A helical face can be awkward to bind because its chemistry changes over a short distance. Here, greasy leucine, phenylalanine and proline side chains sit next to a lysine, a glutamate and a few polar groups. A binder must cover the nonpolar surface with nonpolar side chains, yet still answer the charges beside it. The target is a thioredoxin domain-containing protein from Chlorella, and the binder is a nanobody, a single antibody domain that makes contact mostly through three loops, CDR1 to CDR3. Both the complexes and the verdicts on binding below are computed predictions from models, not measurements.

Target sequence: MQAPQLVTPTPLADAAALADALQRDRLQVVELYADWAGPTQALPTFWRKVAMEHGGQLPLDLSTACYEKCHDAPALAGHSSTSQPKFLLFKGGKQVACVEGVDPPGLLAAVNKQLAAASGAAAAHRSSDSEEE

Starting nanobody: QVQLQESGGGLVQAGGSLRLSCAASGQTSSIWFMGWFRQAPGKEREFVALIFLSDGETYYADSVQGRFTISRDNAETTVYLQMNSLKPEDTAVYYCAAYLRGRGGGVLGEFYWGQGTQVTVSS

Folding the sequences together gives this model.
């Protein structure tokens, strides 16, 4: 049996690395985790499945950031260290969504919303039942 | 389009167990994954568990990890939620959901929902 291809998030070591990542011209998904908890291990194969639905590549950049090492970054203003990870979505350097905890449907809804906005012609909002935040 | 029918809800004492079932019919070959959500009075609907029909991989909300188990039959048309070590905070209407692959338009897919089944956990 061949091992499945994993999507490996880019670890961001400090506030400067986070700032650099947020300058990229792609949807940025940053897992914010507490130092004692570490990044979640529950979602790596979920992101692979999302990539498979998009021709084998994620339509976004995936990163992790330790709150305690990055907390002075302006992008993290108003956030705090918690026992559950947060997934912060950034577009154009601005936070556009926050999904708390292990919530693959919430992540799909947030990503779909940003993909629809980027395409313009297919920006029709999906059913309200798909929005859990 | 698919139709979802839940069963198995009811009243149980704290520490007890229940097993929910959800049977899917219709265009079930289009289903990417199925899952369970719940909504307690005065709260927003929240994710509980899901299972991918292609490979059986599962995901759980942190609040139910280790207590709840989602599974499917080999025909991949019925999913189950085994709920153990139930607590009063698990009291909610539980909804089965199916996520169907998108057919175009730049999005990954969309949800279809059952009507819900009440689970009540007394102290």
């Amino acid at each position: 049996m061949q091992a499945p291809q994993l999507v490996t998030p880019t670890p961001l070591a400090d506030a400067a690395a986070l700032a650099d990542a947020l300058q990229r011209d792609r949807l940025q998904v940053v897992e914010l985790y507490a130092d004692w908890a570490g990044p979640t291990q529950a979602l790596p194969t979920f992101w692979r499945k999302v990539a498979m639905e998009h021709g084998g590549q994620l339509p976004l950049d995936l990163s992790t950031a330790c709150y305690e090492k990055c907390h002075d970054a302006p992008a993290l203003a108003g956030h705090s260290s918690t026992s559950q990870p947060k997934f912060l979505l950034f577009k154009g350097g601005k936070q556009v969504a926050c999904v708390e905890g292990v919530d693959p449907p919430g992540l799909l809804a947030a990503v779909n919303k940003q993909l629809a906005a980027a395409s313009g012609a297919a920006a029709a909002h999906r059913s309200s039942d798909s929005e859990e935040e | 389009q698919v139709q979802l029918q839940e069963s198995g809800g009811g009243l149980v004492q704290a520490g007890g167990s229940l097993r929910l079932s959800c049977a899917a019919s219709g265009q079930t070959s289009s289903i990417w994954f199925m899952g369970w959500f719940r909504q307690a009075p005065g709260k927003e609907r929240e994710f509980v568990a899901l299972i991918f029909l292609s490979d059986g991989e599962t995901y759980y909300a942190d609040s139910v990890q280790g207590r709840f188990t989602i599974s499917r039959d080999n025909a991949e048309t019925t999913v189950y939620l085994q709920m153990n070590s139930l607590k009063p905070e698990d009291t909610a209407v539980y909804y089965c959901a199916a996520y169907l692959r998108g057919r175009g338009g730049g999005v990954l897919g969309e949800f279809y929902w059952g009507q819900g089944t009440q689970v009540t956990v007394s102290s």

Residues are numbered sequentially along each chain. In the starting model, the binder's Trp32 and Phe33 in CDR1 covered the target's Leu108, with Trp32 also reaching Lys49 and Glu53. In CDR2, Asp55 and Glu57 both formed salt bridges with the target's Lys49, while Tyr59 lay against Leu43, Phe46 and Pro104. CDR3 added Tyr99, Arg101, Leu108 and Phe111. This was the first incumbent.

The first design combined three CDR2 mutations, D55A, E57Q and Y59N. Taken together, they appeared to disfavor binding, with a large predicted loss, and the incumbent stayed. Asp55 and Glu57 had both paired with the target's Lys49, and Tyr59 had rested on Leu43, Phe46 and Pro104 while hydrogen-bonding to Thr45 and the backbone of Phe46. The model could not place the variant confidently, so its new contacts are unknown. A plausible reason is that removing both negative charges left Lys49 unanswered.

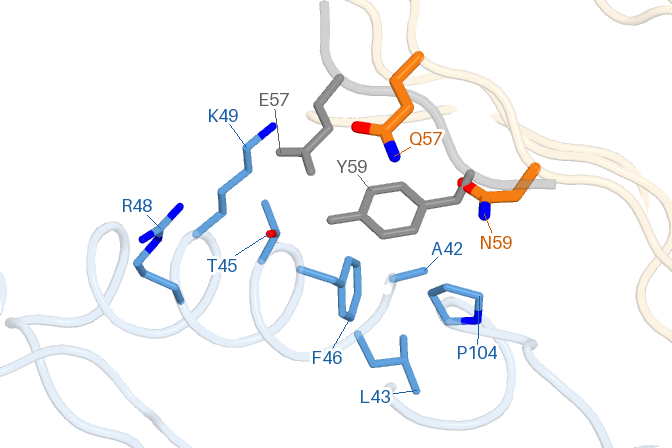
Y59N and E57Q in close-up, with the old side chains gray, the new ones orange and the target's residues, including Thr45, Phe46, Lys49 and Pro104, blue. Each close-up shows one of several predicted models, with close polar atoms joined by dashes; only those that persist from model to model count as bonds in the text.

The second design paired Y59W in CDR2 with Y99D in CDR3. By prediction, the pair left the nanobody a much weaker binder, and the incumbent was kept. Tyr99 had covered the target's Leu108 and hydrogen-bonded to Asn112; Tyr59 had its contacts around Phe46. No reliable pose emerged for the variant. Placing a charged aspartate near nonpolar Leu108 may have contributed, but the two mutations cannot be separated.

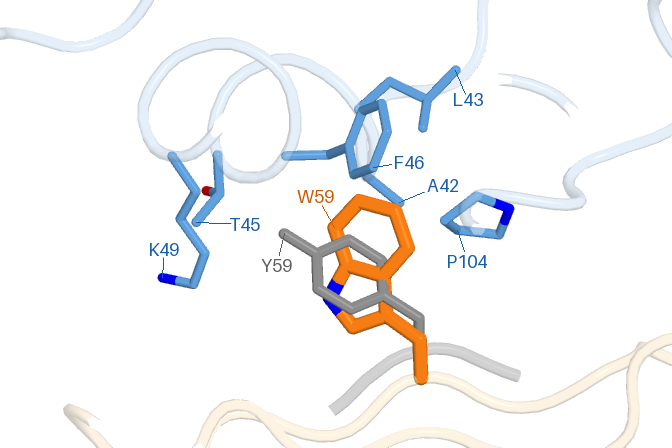
Y59W beside the target's Leu43, Phe46, Lys49 and Pro104.

The third design carried W32Y in CDR1, L50I and F52L in CDR2, and E110D in CDR3. The set was likely a severe setback, so the incumbent did not change. Trp32 had spanned the target's Lys49, Glu53 and Leu108, Leu50 had touched Pro104 and Pro105, and Phe52 had lain over Lys49. Glu110 had no steady contact to lose. The variant's own pose was uncertain; one possible reason for the loss is that tyrosine and leucine offered less surface than the tryptophan and phenylalanine they replaced.

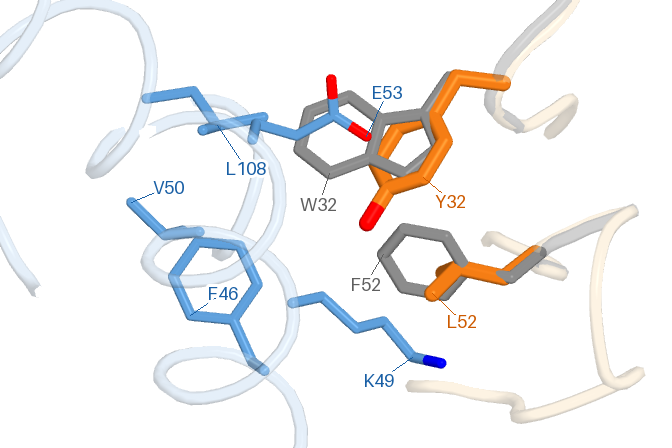
W32Y and F52L laid onto the earlier design's pose, near the target's Phe46, Lys49, Glu53 and Leu108.

The fourth design brought together Y59F in CDR2 with L108M and F111Y in CDR3. With these introduced, the predicted verdict for binding was improvement, and the design became the new incumbent. Phe59 gave up the tyrosine's hydrogen bonds to Thr45 and the Phe46 backbone but stayed against Thr45, Phe46 and Pro104. The binder's Met108 moved from the target's His54 and Asn112 to Leu115 and Ala116, and Tyr111 kept only a faint touch on Pro105. Phenylalanine's nonpolar ring may simply suit this greasy spot, though no single mutation can claim the gain.

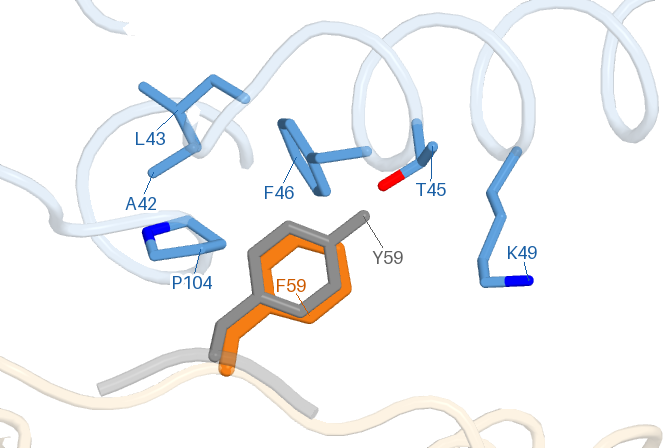
Y59F against the target's Thr45, Phe46 and Pro104.

The fifth design joined F33M in CDR1, D55E in CDR2, and R101W and V107I in CDR3. In this binder, the combination was predicted to reduce binding greatly, and the incumbent held. Phe33 had covered the target's Leu108, Asp55 had paired with Lys49, Arg101 had paired with Glu53, and Val107 had sat against Val50 and Leu108 while its backbone hydrogen-bonded to Asn112. The model settled on no trustworthy pose. Glutamate keeps aspartate's charge but is longer, so fit at position 55 may matter as well as charge.

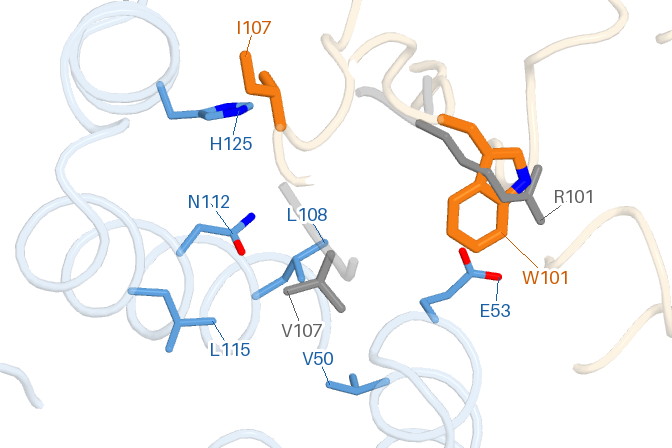
V107I and R101W laid onto the earlier design's pose, near the target's Val50, Glu53, Leu108 and Asn112.

The sixth design held E57Y in CDR2 with M108H and E110K in CDR3. With these made, binding would probably be badly compromised, according to the prediction, and the incumbent remained. Tyr57 still lay against the target's Thr45 and Lys49 but had lost the hydrogen bond and the salt bridge. His108 kept Leu115 and lost Ala116, while Lys110, like Glu110, made no steady contact. A few new contacts appeared elsewhere, including Arg101 against Glu53. The likeliest explanation is the lost negative charge opposite Lys49.

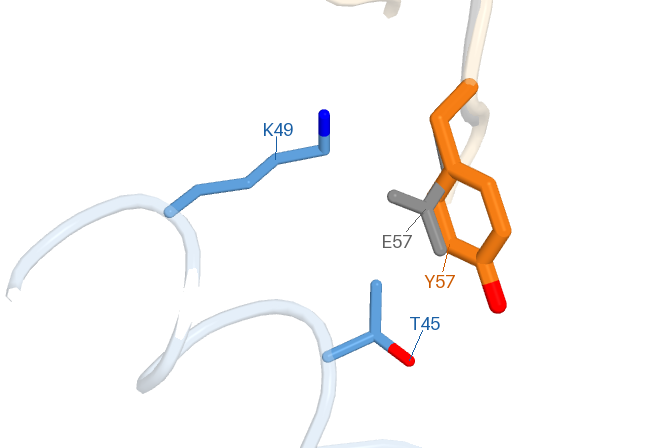
E57Y beside the target's Thr45 and Lys49.

The seventh design coupled E57D in CDR2 with Y111I in CDR3. Taken together, they appeared to favor binding in the model, and this design became the incumbent. Asp57 kept the salt bridge to the target's Lys49, though not the hydrogen bond to Thr45, and Ile111 lost the faint touch on Pro105. The whole pose shifted: Trp32 traded Lys49 for Val50, Tyr99 reached Pro105, and Val107 reached His54. Keeping the acid opposite Lys49 fits the result, but does not explain why the design improved.

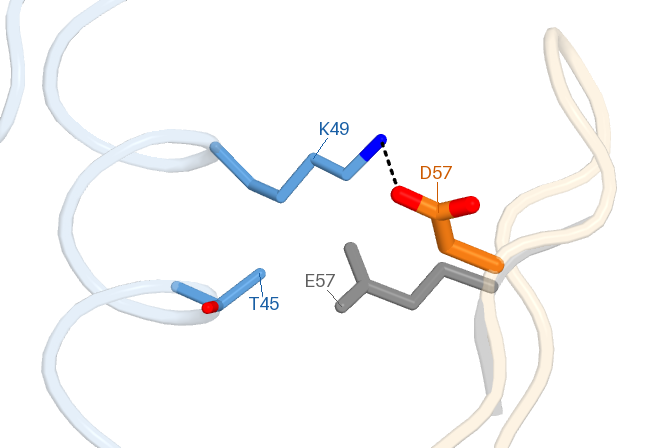
E57D facing the target's Thr45 and Lys49.

The eighth design took W32L in CDR1, D57E in CDR2, and V107Y and M108L in CDR3. The set left the nanobody a far weaker binder by prediction, and the incumbent stayed in place. Leu32 no longer reached the target's Leu108, and Tyr107 kept only Asn112 from valine's wide set of contacts. Glu57 preserved the salt bridge to Lys49, and the binder's Leu108 actually gained contacts in a shifted pose. The smaller, non-aromatic side chain at position 32 may have cost coverage, but the contacts do not settle the matter.

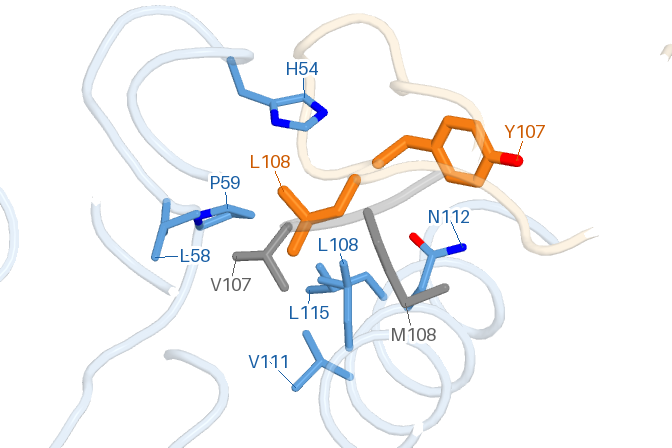
M108L and V107Y, with the old binder laid onto the new pose, near the target's His54, Pro59, Leu108, Asn112 and Leu115.

The ninth design gathered W32H in CDR1 with R101N, V107Q and M108N in CDR3. This was likely a major setback, and the incumbent carried on. Trp32 had touched the target's Val50, Glu53 and Leu108; Arg101 had paired with Glu53; Val107 and Met108 had both met Leu108 and Asn112. The variant had no dependable pose. Replacing several nonpolar side chains with polar ones probably suited the greasy part of this surface poorly.

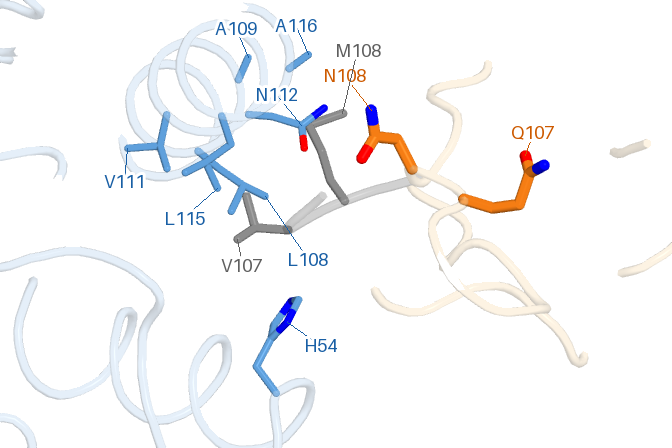
V107Q and M108N laid onto the earlier design's pose, near the target's His54, Leu108, Asn112 and Leu115.

The tenth design merged F59Y in CDR2 with V107A and M108L in CDR3. With these introduced, the predicted verdict for binding was heavy impairment, and the incumbent was retained. Tyr59 recovered hydrogen bonds to the target's Thr45 and the Phe46 backbone. Ala107 barely reached His54 and Asn112, whereas the binder's Leu108 gained several nonpolar neighbors, Leu115 among them. With contacts both won and lost in a shifted pose, the model offers no clear reason.

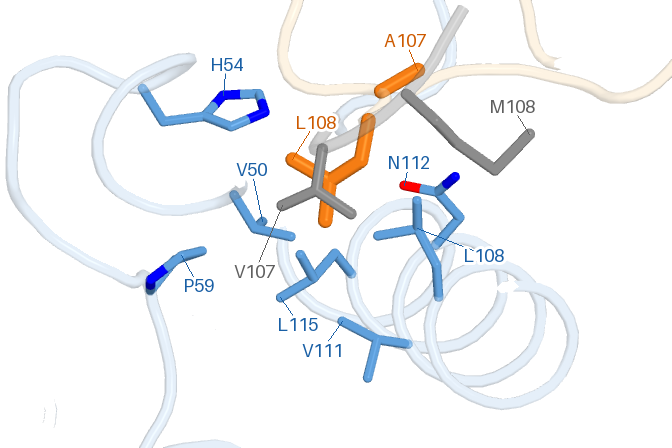
M108L and V107A near the target's Val50, His54, Leu108, Asn112 and Leu115.

The eleventh design united W32F in CDR1 with V107Y and M108G in CDR3. In this binder, the trio was predicted to reduce binding sharply, and the incumbent was unchanged. Phe32 touched the target's Lys49, Val50 and Glu53 but no longer Leu108. Tyr107 rested on His54, Pro59 and Leu115, while Gly108 only grazed Asn112. Glycine has no side chain with which to cover nonpolar surface, which may be part of the loss.

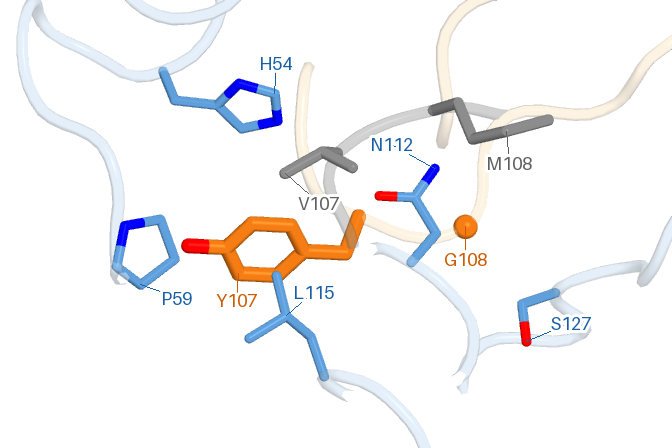
V107Y and M108G, with the old binder laid onto the new pose, near the target's His54, Pro59, Asn112 and Leu115.

The twelfth design assembled L50V in CDR2 with R101L, V107G and I111F in CDR3. With these made, binding would probably be improved, according to the prediction, and the design took over as incumbent. Val50 still met the target's Pro105. Leu101 gave up the salt bridge to Glu53, and Gly107 shed its side-chain contacts but kept its backbone hydrogen bond to Asn112. Phe111 rested on Pro105, where isoleucine had made no steady contact. An aromatic ring beside a proline is a favorable match, though the four mutations came as a set.

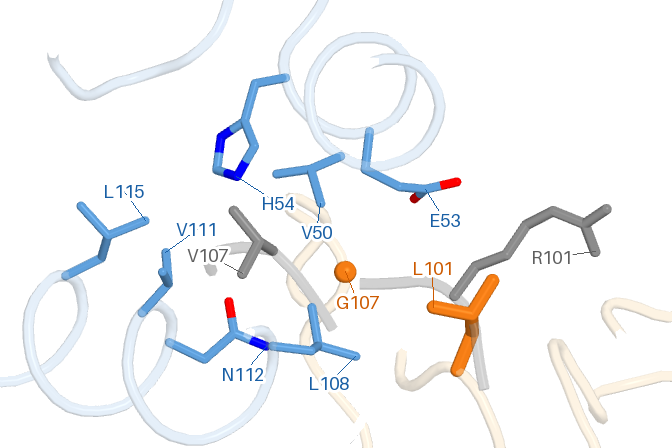
V107G and R101L near the target's Val50, Glu53, His54, Leu108 and Asn112.

The thirteenth design mixed F33V in CDR1, D55V in CDR2, and G106D and F111D in CDR3. Taken together, they appeared to disfavor binding strongly in the model, and the incumbent stood. Phe33 had covered the target's Pro105 and Leu108, Asp55 had paired with Lys49, Phe111 had met Pro105, and the backbone of Gly106 had hydrogen-bonded to Glu53 and His54. No pose could be trusted. An aspartate at 106 would probably sit uneasily near Glu53, since like charges repel.

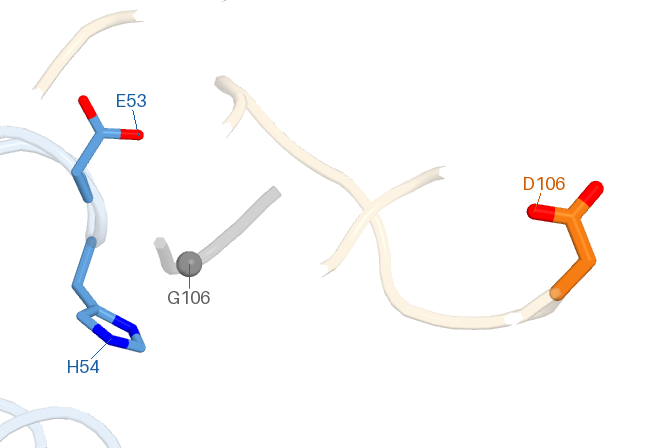
G106D laid onto the earlier design's pose, near the target's Glu53 and His54.

The fourteenth design matched F33P in CDR1 with D55Y in CDR2. By prediction, the pair left the nanobody a much weaker binder, and the incumbent was untouched. Phe33 had lain against the target's Pro105 and Leu108, and Asp55 had held its salt bridge to Lys49. The variant's pose was unreliable. Tyrosine carries no negative charge to offer Lys49, a probable contributor, though F33P could be equally to blame.

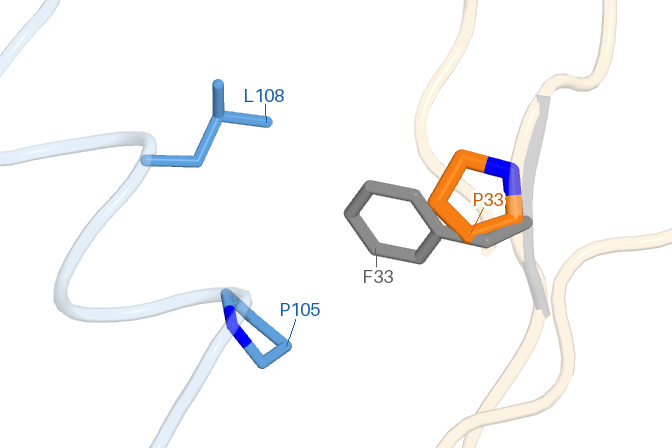
F33P laid onto the earlier design's pose, near the target's Pro105 and Leu108.

The fifteenth design linked F33I in CDR1, D55Y in CDR2 and G107H in CDR3. The set was likely a severe setback, so the incumbent persisted. The contacts at stake were Phe33 on the target's Pro105 and Leu108, Asp55 with Lys49, and the backbone hydrogen bond from Gly107 to Asn112. Their fate is unknown, because the pose was not confident. Isoleucine is nonpolar but lacks phenylalanine's flat aromatic ring, which may matter at position 33.

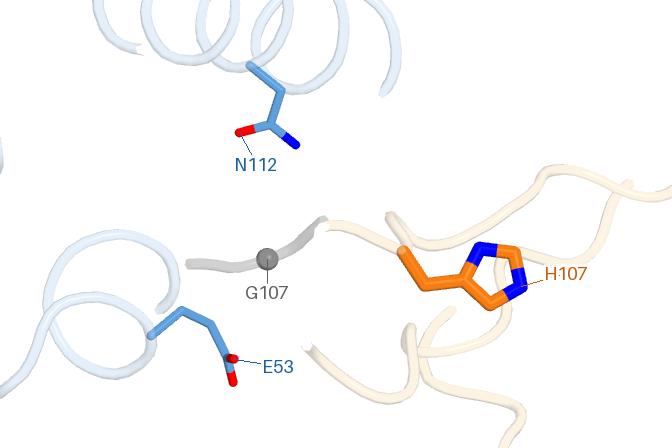
G107H laid onto the earlier design's pose, near the target's Glu53 and Asn112.

The sixteenth design put D57N in CDR2 together with G107S in CDR3. With these introduced, the predicted verdict for binding was marked impairment, and the incumbent survived. Asp57 had hydrogen-bonded to the target's Thr45 and paired with Lys49; Asn57 made no steady contact at all. Ser107 lost the backbone hydrogen bond to Asn112 and only skimmed Glu53, as the pose shifted. Asparagine is close to aspartate in size but uncharged, so the missing charge is a reasonable suspect.

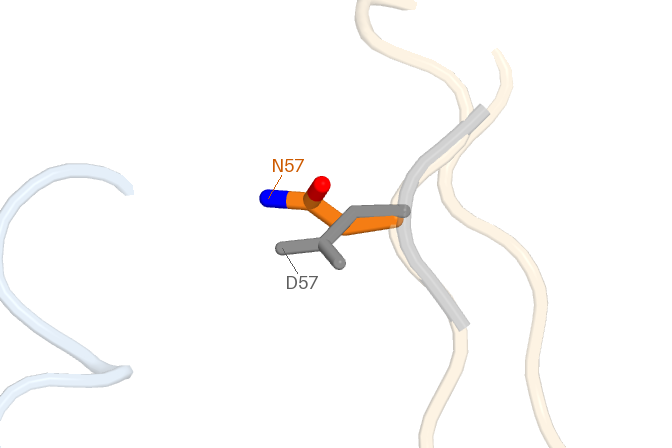
D57N, with the old binder laid onto the new pose, where no target residue is close enough to be drawn.

The seventeenth design set D55Y in CDR2 alongside F111N in CDR3. In this binder, the pair was predicted to reduce binding greatly, and the incumbent kept its place. Asp55 had paired with the target's Lys49, and Phe111 had rested on Pro105. The model again failed to commit to a pose. Polar asparagine is probably a poor substitute for an aromatic ring beside proline, but D55Y may have done as much harm.

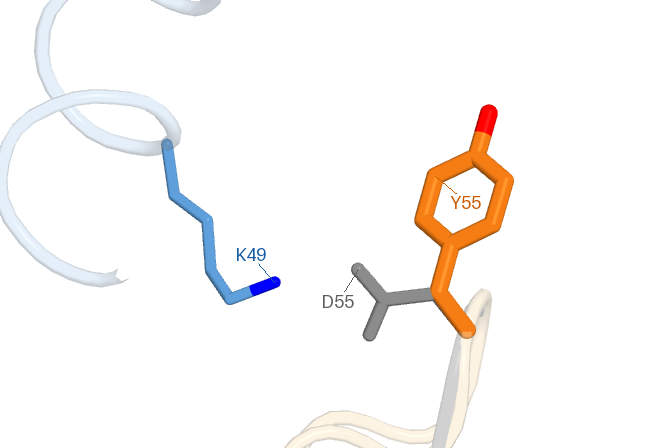
D55Y laid onto the earlier design's pose, near the target's Lys49.

The twelfth design was therefore the overall best, predicted to bind far better than the starting nanobody, with a confidently modeled interface. It differs from the start by L50V, E57D, Y59F, R101L, V107G and L108M; position 111 had returned to its original phenylalanine.

Final design: QVQLQESGGGLVQAGGSLRLSCAASGQTSSIWFMGWFRQAPGKEREFVAVIFLSDGDTFYADSVQGRFTISRDNAETTVYLQMNSLKPEDTAVYYCAAYLLGRGGGGMGEFYWGQGTQVTVSS

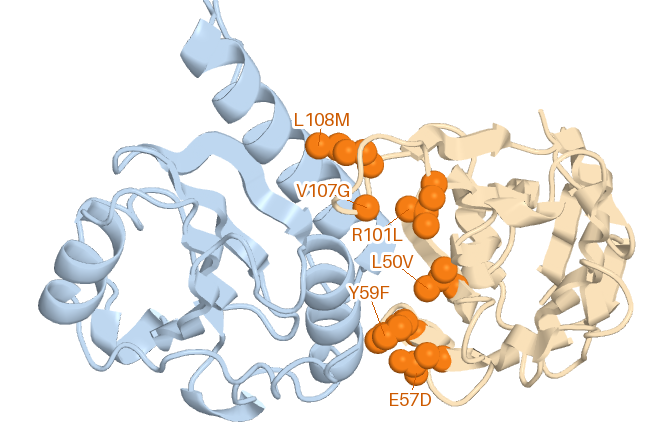
The whole final complex, with the target pale blue, the binder pale orange and the side chains that differ from the start shown as orange spheres.

What this target wants, as far as the predictions go, is a greasy binding surface with two well-placed acids. The predictions favor aspartate at both 55 and 57, facing the target's Lys49. Every replacement of Asp55 came in a much weaker design, even charge-preserving glutamate. At 57, the uncharged glutamine, tyrosine and asparagine all did too, while glutamate served the start but appeared in a losing set when restored.

Around the acids, the predictions favor broad nonpolar side chains: Trp32 and Phe33 over the target's Leu108, Phe59 against Phe46 and Pro104, and Phe111 against Pro105. No substitute at 32 or 33 appeared in an improved design. Position 111 looked more forgiving, since tyrosine and isoleucine both appeared in improved designs, but aspartate and asparagine did not. Methionine at 108 was also favored over the leucine, histidine, asparagine and glycine tried in its place, though always in mixed company.

Elsewhere the demands seem different. Gly107 contributes through its backbone, so a large side chain there is not needed, and the salt bridge from Arg101 to Glu53 appears dispensable, since the best design lacks it. What to avoid, then, is losing the acids opposite Lys49, or putting polar or charged side chains against the leucine and prolines. Because every design changed at least two positions, these are patterns to test one mutation at a time, not proven rules.